Client: The target is a DUF2290 domain-containing protein from Bacteroidota: MTINETYQEITSITQKIIENGLSIDEKWPNRSGTKISWQDQRDLSIALRNIPYSEKYNVLKNDRNFNFKMVDGALIQMMYEYNATGRNLISHRLAFFPSPTLERYDNAPEAYEEQYFGDSEFHDMIEKNVVAFPIRFDYNVDENMFTEIEHPYSHVTFGEYEYCRVPVNSPITPSIFINFILRNFYNYAFRTKGVFCEISESKFPNTITENESKVLHFNIV

The starting minibinder is: SFEKLREKSEKIAEKMEKGEYSKEEKQEKADGLLIGFAPFFTNPEQPEEIVALARESLRRVNEALS

Folding the sequences together gives this model.
């Protein structure tokens, strides 16, 4: 998948999210040289490392450091970096930041009515998998960062701990990432309203090693 | 609870191995188990035995998924 294909895919995803009413704030993708993101941004992840998640979330939200703010307050980030020709992926960072104040509908229906206007379809979208931690898919081609099993080229992390990287079969496309988010956290939209992205035939090659495939790993398509 | 999640993962893995799920259902089940087990292997204070059991449960599901 080339930089142009990634840009077009994120553009199509952005339009689909807006058209289906799944976001309350959004940015169209920005391409700056060999990088695709929501805006020209400094890397803020290091500066946020040692503060509580609710504070990190509020900084990202208030600075609008995201592609989408979803109807439940979750923030979604998609960043890709390519080589000079735009043919080879160098890195990606794909992140899902759930709202720290999100409640299950059954536990706090009045909170949903105040925050989400009592939309029963919205309630069903978020009830299935309420998580209290960020989910991040990272890829980097740099061999100096790579350690088989402990720091795979492509991996997923949960929460703020760097200790438990789960190997992922390959870098993941924007559509695979967004379908993962929709399938797990907006399931009513995904299954009942058919809100999903078509998976491109243009994919990234596998980067998982034989030894990584023999331990805990994630195959995502 | 952790024990109930492990029992669920074993049943899901068995159904995957028997071909009882569509491709899309397999992915949904695998996603849900990965997300569900995350609290048990992302906490550095978690007992090593609990982390190992969580990883083993997910390994079986991943084998059945492919």
């Amino acid at each position: 998948m080339t930089i142009n294909e990634t840009y077009q895919e994120i553009t199509s995803i952005t339009q689909k999210i807006i058209e289906n009413g799944l976001s309350i704030d959004e940015k169209w993708p920005n391409r700056s040289g060999t990088k695709i993101s929501w805006q020209d941004q400094r890397d803020l992840s290091i500066a946020l490392r040692n503060i509580p998640y609710s504070e990190k979330y509020n900084v990202l939200k208030n600075d609008r450091n995201f592609n989408f703010k979803m109807v439940d307050g979750a923030l979604i980030q998609m960043m890709y970096e390519y080589n000079a020709t735009g043919r080879n992926l160098i890195s990606h960072r794909l992140a899902f930041f759930p709202s720290p104040t999100l409640e299950r509908y059954d536990n706090a229906p009045e909170a949903y009515e105040e925050q989400y206007f009592g939309d029963s379809e919205f309630h069903d979208m978020i009830e299935k998998n309420v998580v209290a931690f960020p989910i991040r898919f990272d890829y980097n081609v740099d061999e100096n960062m790579f350690t088989e099993i402990e720091h795979p080229y492509s991996h997923v992390t949960f929460g703020e701990y760097e200790y438990c990287r789960v190997p992922v079969n390959s870098p993941i496309t924007p559509s695979i990432f967004i379908n993962f988010i929709l399938r797990n956290f907006y399931n009513y939209a995904f299954r009942t309203k058919g809100v999903f992205c078509e998976i491109s035939e243009s994919k990234f090659p596998n980067t998982i090693t034989e030894n990584e495939s023999k331990v805990l790993h994630f195959n995502i398509v | 609870s952790f024990e109930k999640l492990r029992e669920k993962s074993e049943k899901i893995a068995e159904k995957m191995e028997k071909g009882e799920y569509s491709k899309e259902e397999k992915q949904e089940k695998a996603d849900g188990l990965l997300i569900g087990f995350a609290p048990f292997f992302t906490n550095p204070e978690q007992p090593e035995e609990i982390v190992a059991l969580a990883r083993e449960s997910l390994r079986r599901v991943n084998e059945a998924l492919s």

Consultant: Every structure, and every gain, loss or tie in binding, is a computational estimate rather than a measurement.

Client: Explain what G32S, I35V and R59Y together do to binding.

Consultant: They leave predicted binding about unchanged, so the starting design remains the baseline. On binder helix 2, the backbone of Ser32 hydrogen-bonds to target Asn184, while the smaller Val35 keeps target Phe185 but loses Phe180 and Asn184. On helix 3, Tyr59 rests against target Lys214, which arginine only grazed. Gains and losses may cancel.

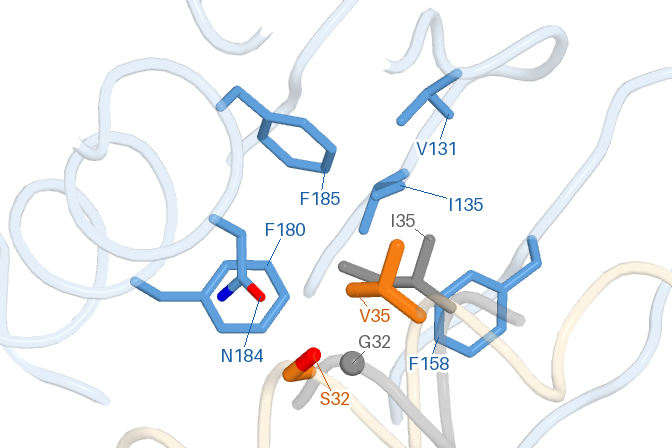
I35V and G32S near target Phe180, Asn184 and Phe185, with old side chains gray, new ones orange and target residues blue. Each close-up shows one of several predicted models, with close polar atoms joined by dashes; the discussion ignores those that don't recur across predictions.

Client: What's the verdict on N62Q?

Consultant: Favourable: predicted binding improves, and this becomes the baseline. Binder Asn62 hydrogen-bonded to the backbone of target His217; glutamine still bonds to and lies against that residue. Its longer reach probably positions the amide better, even though binder Gln27 and Glu28 lose contacts elsewhere.

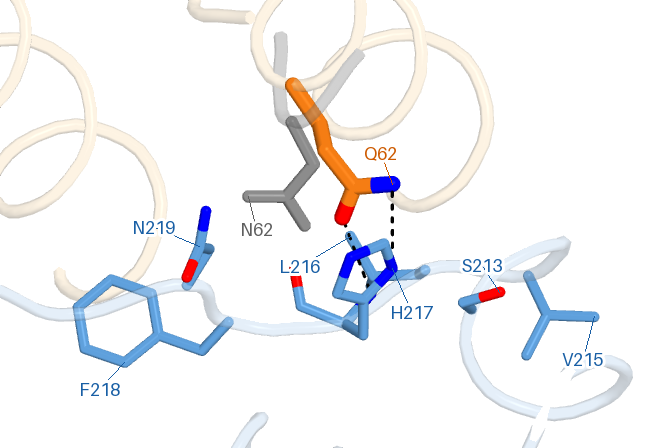
N62Q beside target Val215, Leu216 and His217.

Client: Does the mutant with D31N, T42V, R59L and Q62N bind more tightly or more loosely than the baseline?

Consultant: More loosely, by prediction, with no reliable pose. It removes binder Asp31's salt bridge to target Arg183, alters Thr42 against target Phe158 and Cys164, replaces the marginal Arg59 and reverses the gain at 62. The blame cannot be divided.

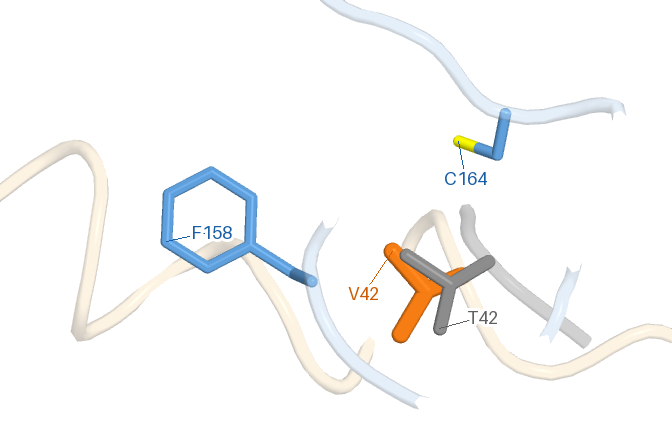
T42V beside target Phe158 and Cys164.

Client: Does the K8R, R59K mutant show enhanced affinity?

Consultant: No, computed affinity is comparable, and the baseline stays. Binder Arg8, on helix 1, gains a salt bridge with target Glu121, and Lys59 hydrogen-bonds to the backbone of target Lys214. Such polar contacts may barely repay the cost of shedding water.

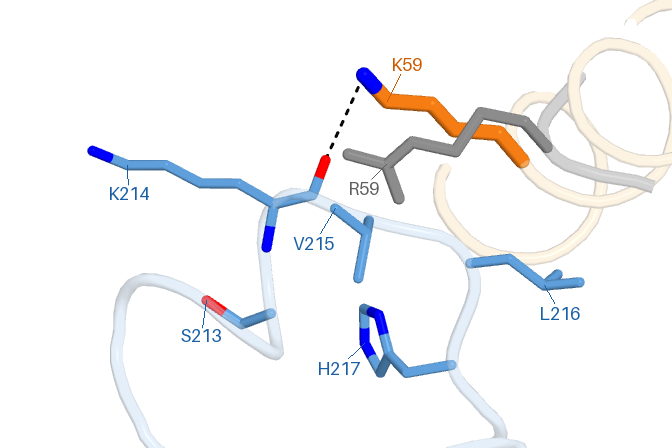
R59K beside target Lys214, Val215 and Leu216.

Client: Comment on whether combining Q27A, D31N and L34M favours binding.

Consultant: It disfavours binding in the model, and is dropped. The pose shifts, and binder Asn31 keeps target Phe218 but loses aspartate's contacts with Phe180, Arg183 and Asn184. Binder Met34 trades target Phe158 for Leu216, while position 27 stays marginal. Either lost anchor could matter.

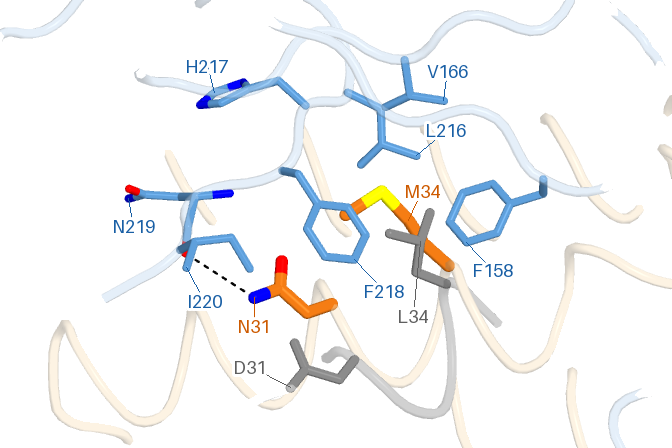
D31N and L34M near target Phe158, Leu216 and Phe218.

Client: Do E24R, I35V, R59L and L65I disrupt association?

Consultant: No, they are predicted to promote it, and all are carried forward. In a shifted pose, binder Val35 keeps target Phe180, Asn184 and Phe185 and adds Met125. Leu59 settles against target Leu216, a hydrophobic pairing where arginine made little contact. Binder Arg24 and Ile65 have no stable partners. Better nonpolar packing may outweigh the hydrogen bonds lost by binder Glu28 and Asp31, but no mutation is isolated.

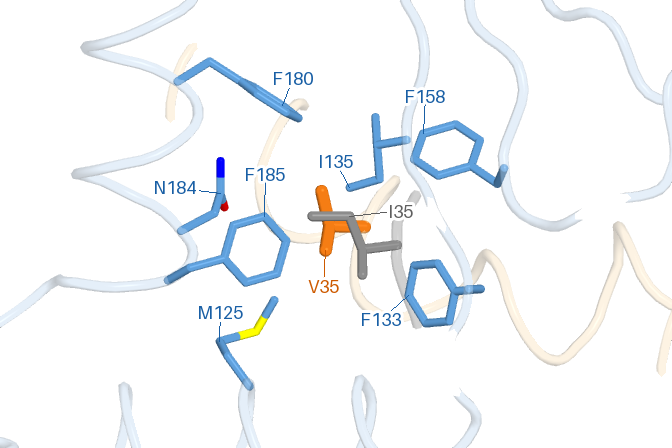
I35V among target Met125, Phe180, Asn184 and Phe185.

Client: What does Q27A alone do?

Consultant: It leaves modelled binding much the same and is not kept. On binder helix 2, alanine touches target Val221 as glutamine did, suggesting the longer side chain adds little.

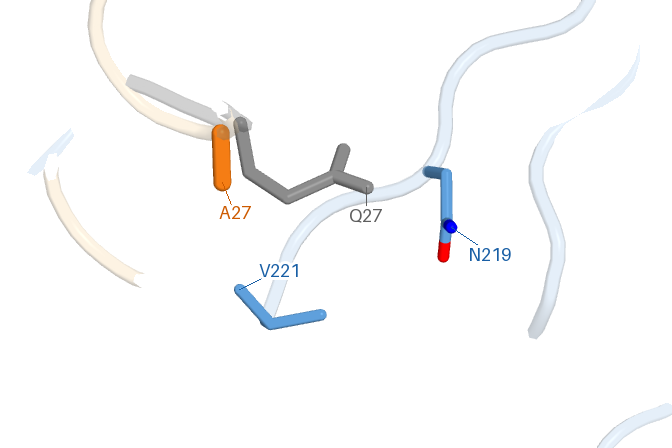
Q27A beside target Asn219 and Val221.

Client: And the verdict on V35F with N43A?

Consultant: Unfavourable, with far weaker predicted binding and no dependable pose. Binder Val35 sat among target Met125, Phe180 and Phe185, where a phenyl ring may not fit. But binder loop residue Asn43 also touched target Tyr161, so either mutation could be responsible.

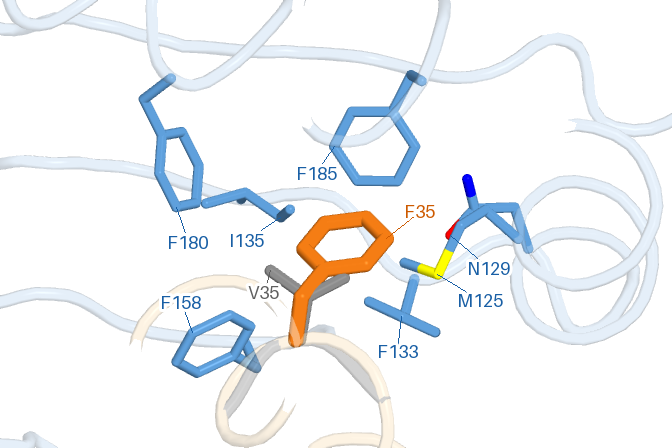
V35F laid onto the baseline pose, near target Met125, Phe180 and Phe185.

Client: With S9A, E45D and V51A, is binding tighter or looser?

Consultant: Tighter, the model says, giving a new baseline. These binder positions, in helix 1, the loop and helix 3, have no lasting target contact before or after, so contacts do not explain it. Alanine's preference for helices might steady the fold.

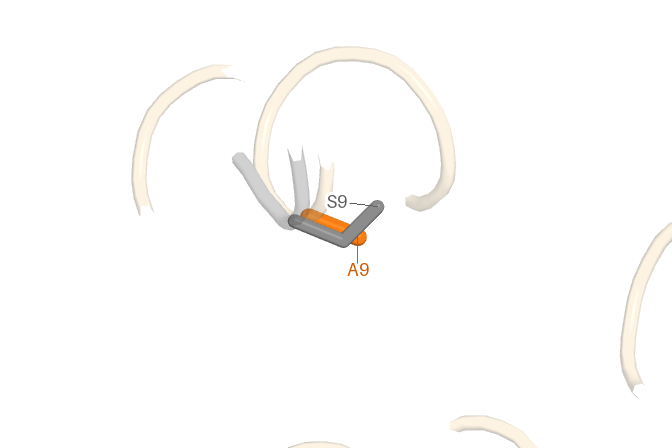
S9A, with no target residue close enough to draw.

Client: Does Q27A enhance affinity on this baseline?

Consultant: No, expected affinity is comparable, so glutamine stays. Here binder Gln27 hydrogen-bonds to the backbone of target Asn219 and touches Val221. Alanine keeps only Val221, so that bond seems dispensable.

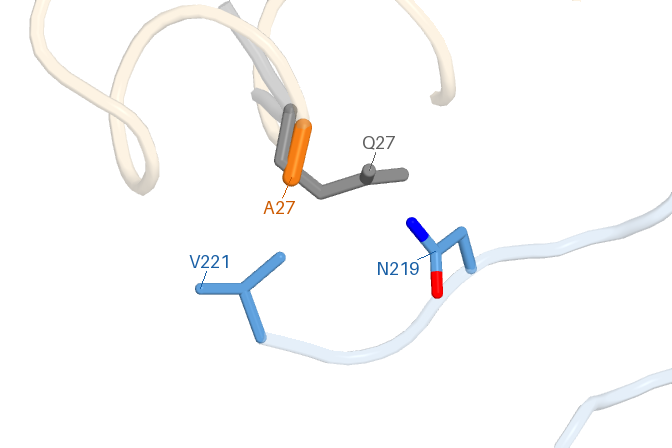
Q27A next to target Asn219 and Val221.

Client: Do G36E and T42A favour or disfavour binding?

Consultant: They strongly disfavour predicted binding, and no credible pose emerges. Binder Thr42 lay against target Phe158 and Cys164, and alanine offers less surface. Binder Gly36 had no steady contact, but glutamate adds bulk and charge beside the hydrophobic Val35. This mutant cannot separate those explanations.

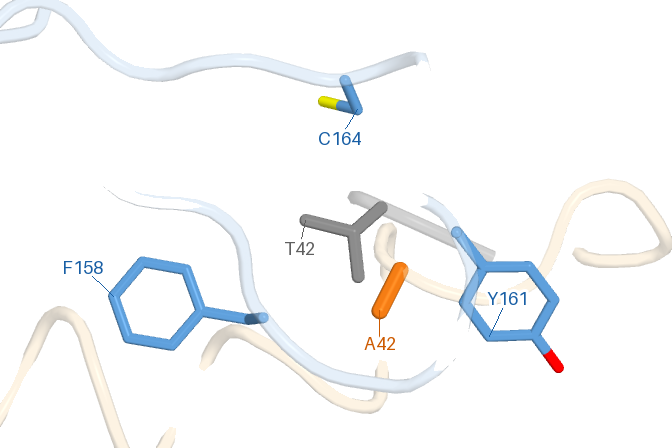
T42A laid onto the baseline pose, near target Phe158, Tyr161 and Cys164.

Client: Do K8Y, A38Q and Q62Y disrupt association?

Consultant: Yes, severely in the prediction, and the binder sits differently. Its Tyr8 now meets target Ile18 and Glu26. Meanwhile Gln38 loses alanine's contacts with target Phe133 and Phe158, and Tyr62 loses glutamine's hydrogen bonds to target Val215 and His217. Larger side chains probably spoil one or both of these sites.

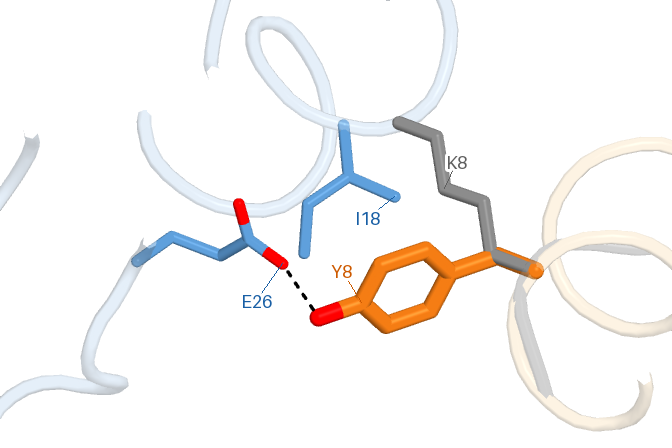
K8Y near target Ile18 and Glu26, with the old binder laid onto the new pose.

Client: Explain the effect of L33S, F40L and L59M.

Consultant: They greatly impair computed binding, leaving the pose uncertain. Only binder Leu59 had a steady target partner, Leu216. Leu33 and Phe40 may instead support the binder's own helices, though the contacts do not establish that.

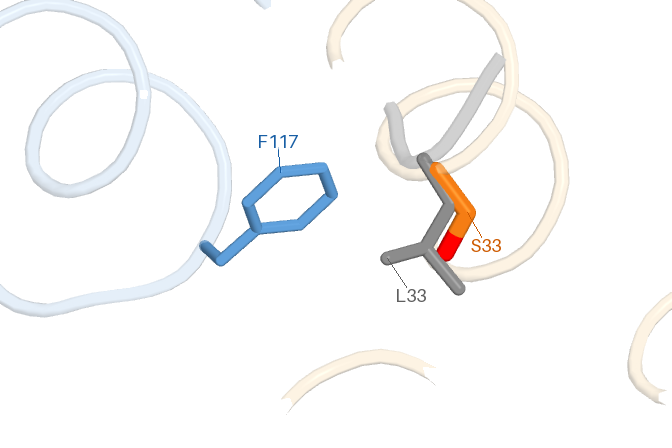
L33S laid onto the baseline pose, near target Phe117.

Client: How do Q27A and D31N fare as a pair?

Consultant: Favourably: predicted binding improves, and both join the baseline. Binder Asn31 gives up the salt bridge to target Arg183, keeps Phe180 and Phe218, and hydrogen-bonds to the backbone of Asn219, as Gln27 previously did. Unlike aspartate, its amide can donate such a bond. The pose shifts, bringing binder Lys23 onto target Val221 and Leu34 onto Leu216.

Q27A alone was neutral, which points to D31N or the pairing. D31N also appeared in losing mutants with other companions, so its value seems to depend on context.

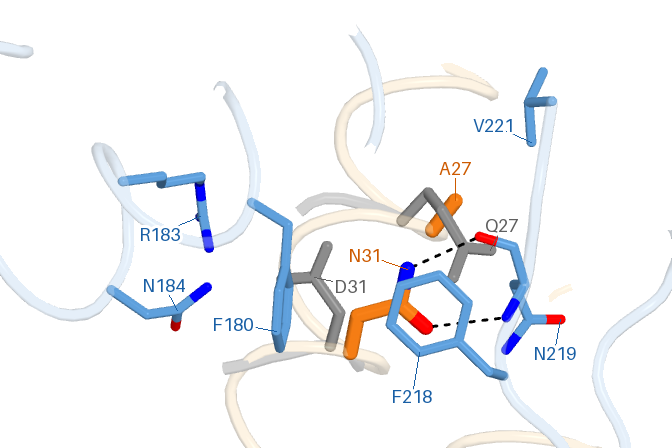
D31N and Q27A near target Phe180, Arg183, Phe218 and Asn219.

Client: Does the V35M, A38Y, P39Y mutant bind more tightly or more loosely?

Consultant: Much more loosely, as modelled, with no trustworthy pose. Binder Val35 contacted target Phe180 and Phe185, Ala38 contacted Phe133 and Phe158, and Pro39 contacted Phe133. Enlarging them all probably overcrowds this aromatic surface, consistent with the earlier bulky replacements at 35 and 38.

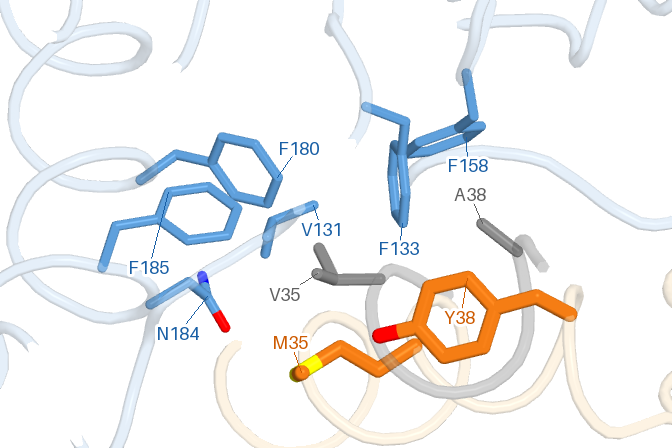
V35M and A38Y laid onto the baseline pose, near target Phe133, Phe158, Phe180 and Phe185.

Client: Do M16F, A30S and T42A enhance affinity?

Consultant: Yes, predicted affinity rises, and they are kept. Binder Ala42 retains target Cys164 but loses Phe158, while Phe16 and Ser30 have no steady target contact, so the contacts leave the gain unexplained. Alanine is tolerated at 42 here, making G36E the likelier culprit in the earlier pair.

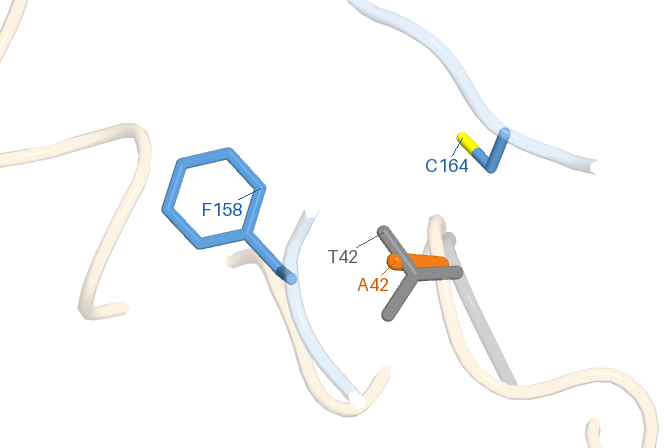
T42A beside target Phe158 and Cys164.

Client: Which design is best overall?

Consultant: That last mutant, with a confidently modelled interface and far better predicted binding than the start: SFEKLREKAEKIAEKFEKGEYSKREKAEKSNGLLVGFAPFFANPDQPEEIAALARESLLRVQEAIS

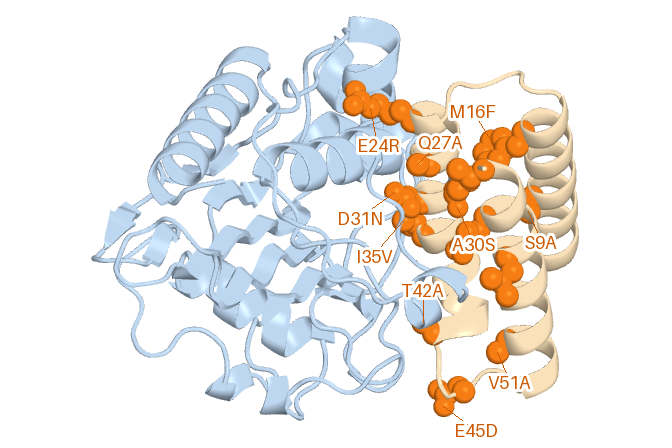
The final complex, with the target pale blue, the binder pale orange and side chains that differ from the start as orange spheres.

Client: What does this target want from a binder?

Consultant: The predictions favour compact nonpolar side chains on binder helix 2: Val35, Ala38 and Pro39 against target Phe133, Phe158, Phe180 and Phe185. Binder Leu34 and Phe41 extend that packing to target Leu216, which also receives Leu58 and Leu59 from helix 3.

They also favour amides that reach the target's backbone: binder Asn31, alongside Ala27, for Asn219, and Gln62 for Val215 and His217. Binder Glu28 supplies a salt bridge to target Arg183, and alanine suffices at 42.

Avoid bulk at binder positions 35, 38, 39 and 62, glutamate at 36, and trimming Leu33 or Phe40, remembering that each warning comes from combined mutations. An extra polar contact does not by itself promise better predicted binding.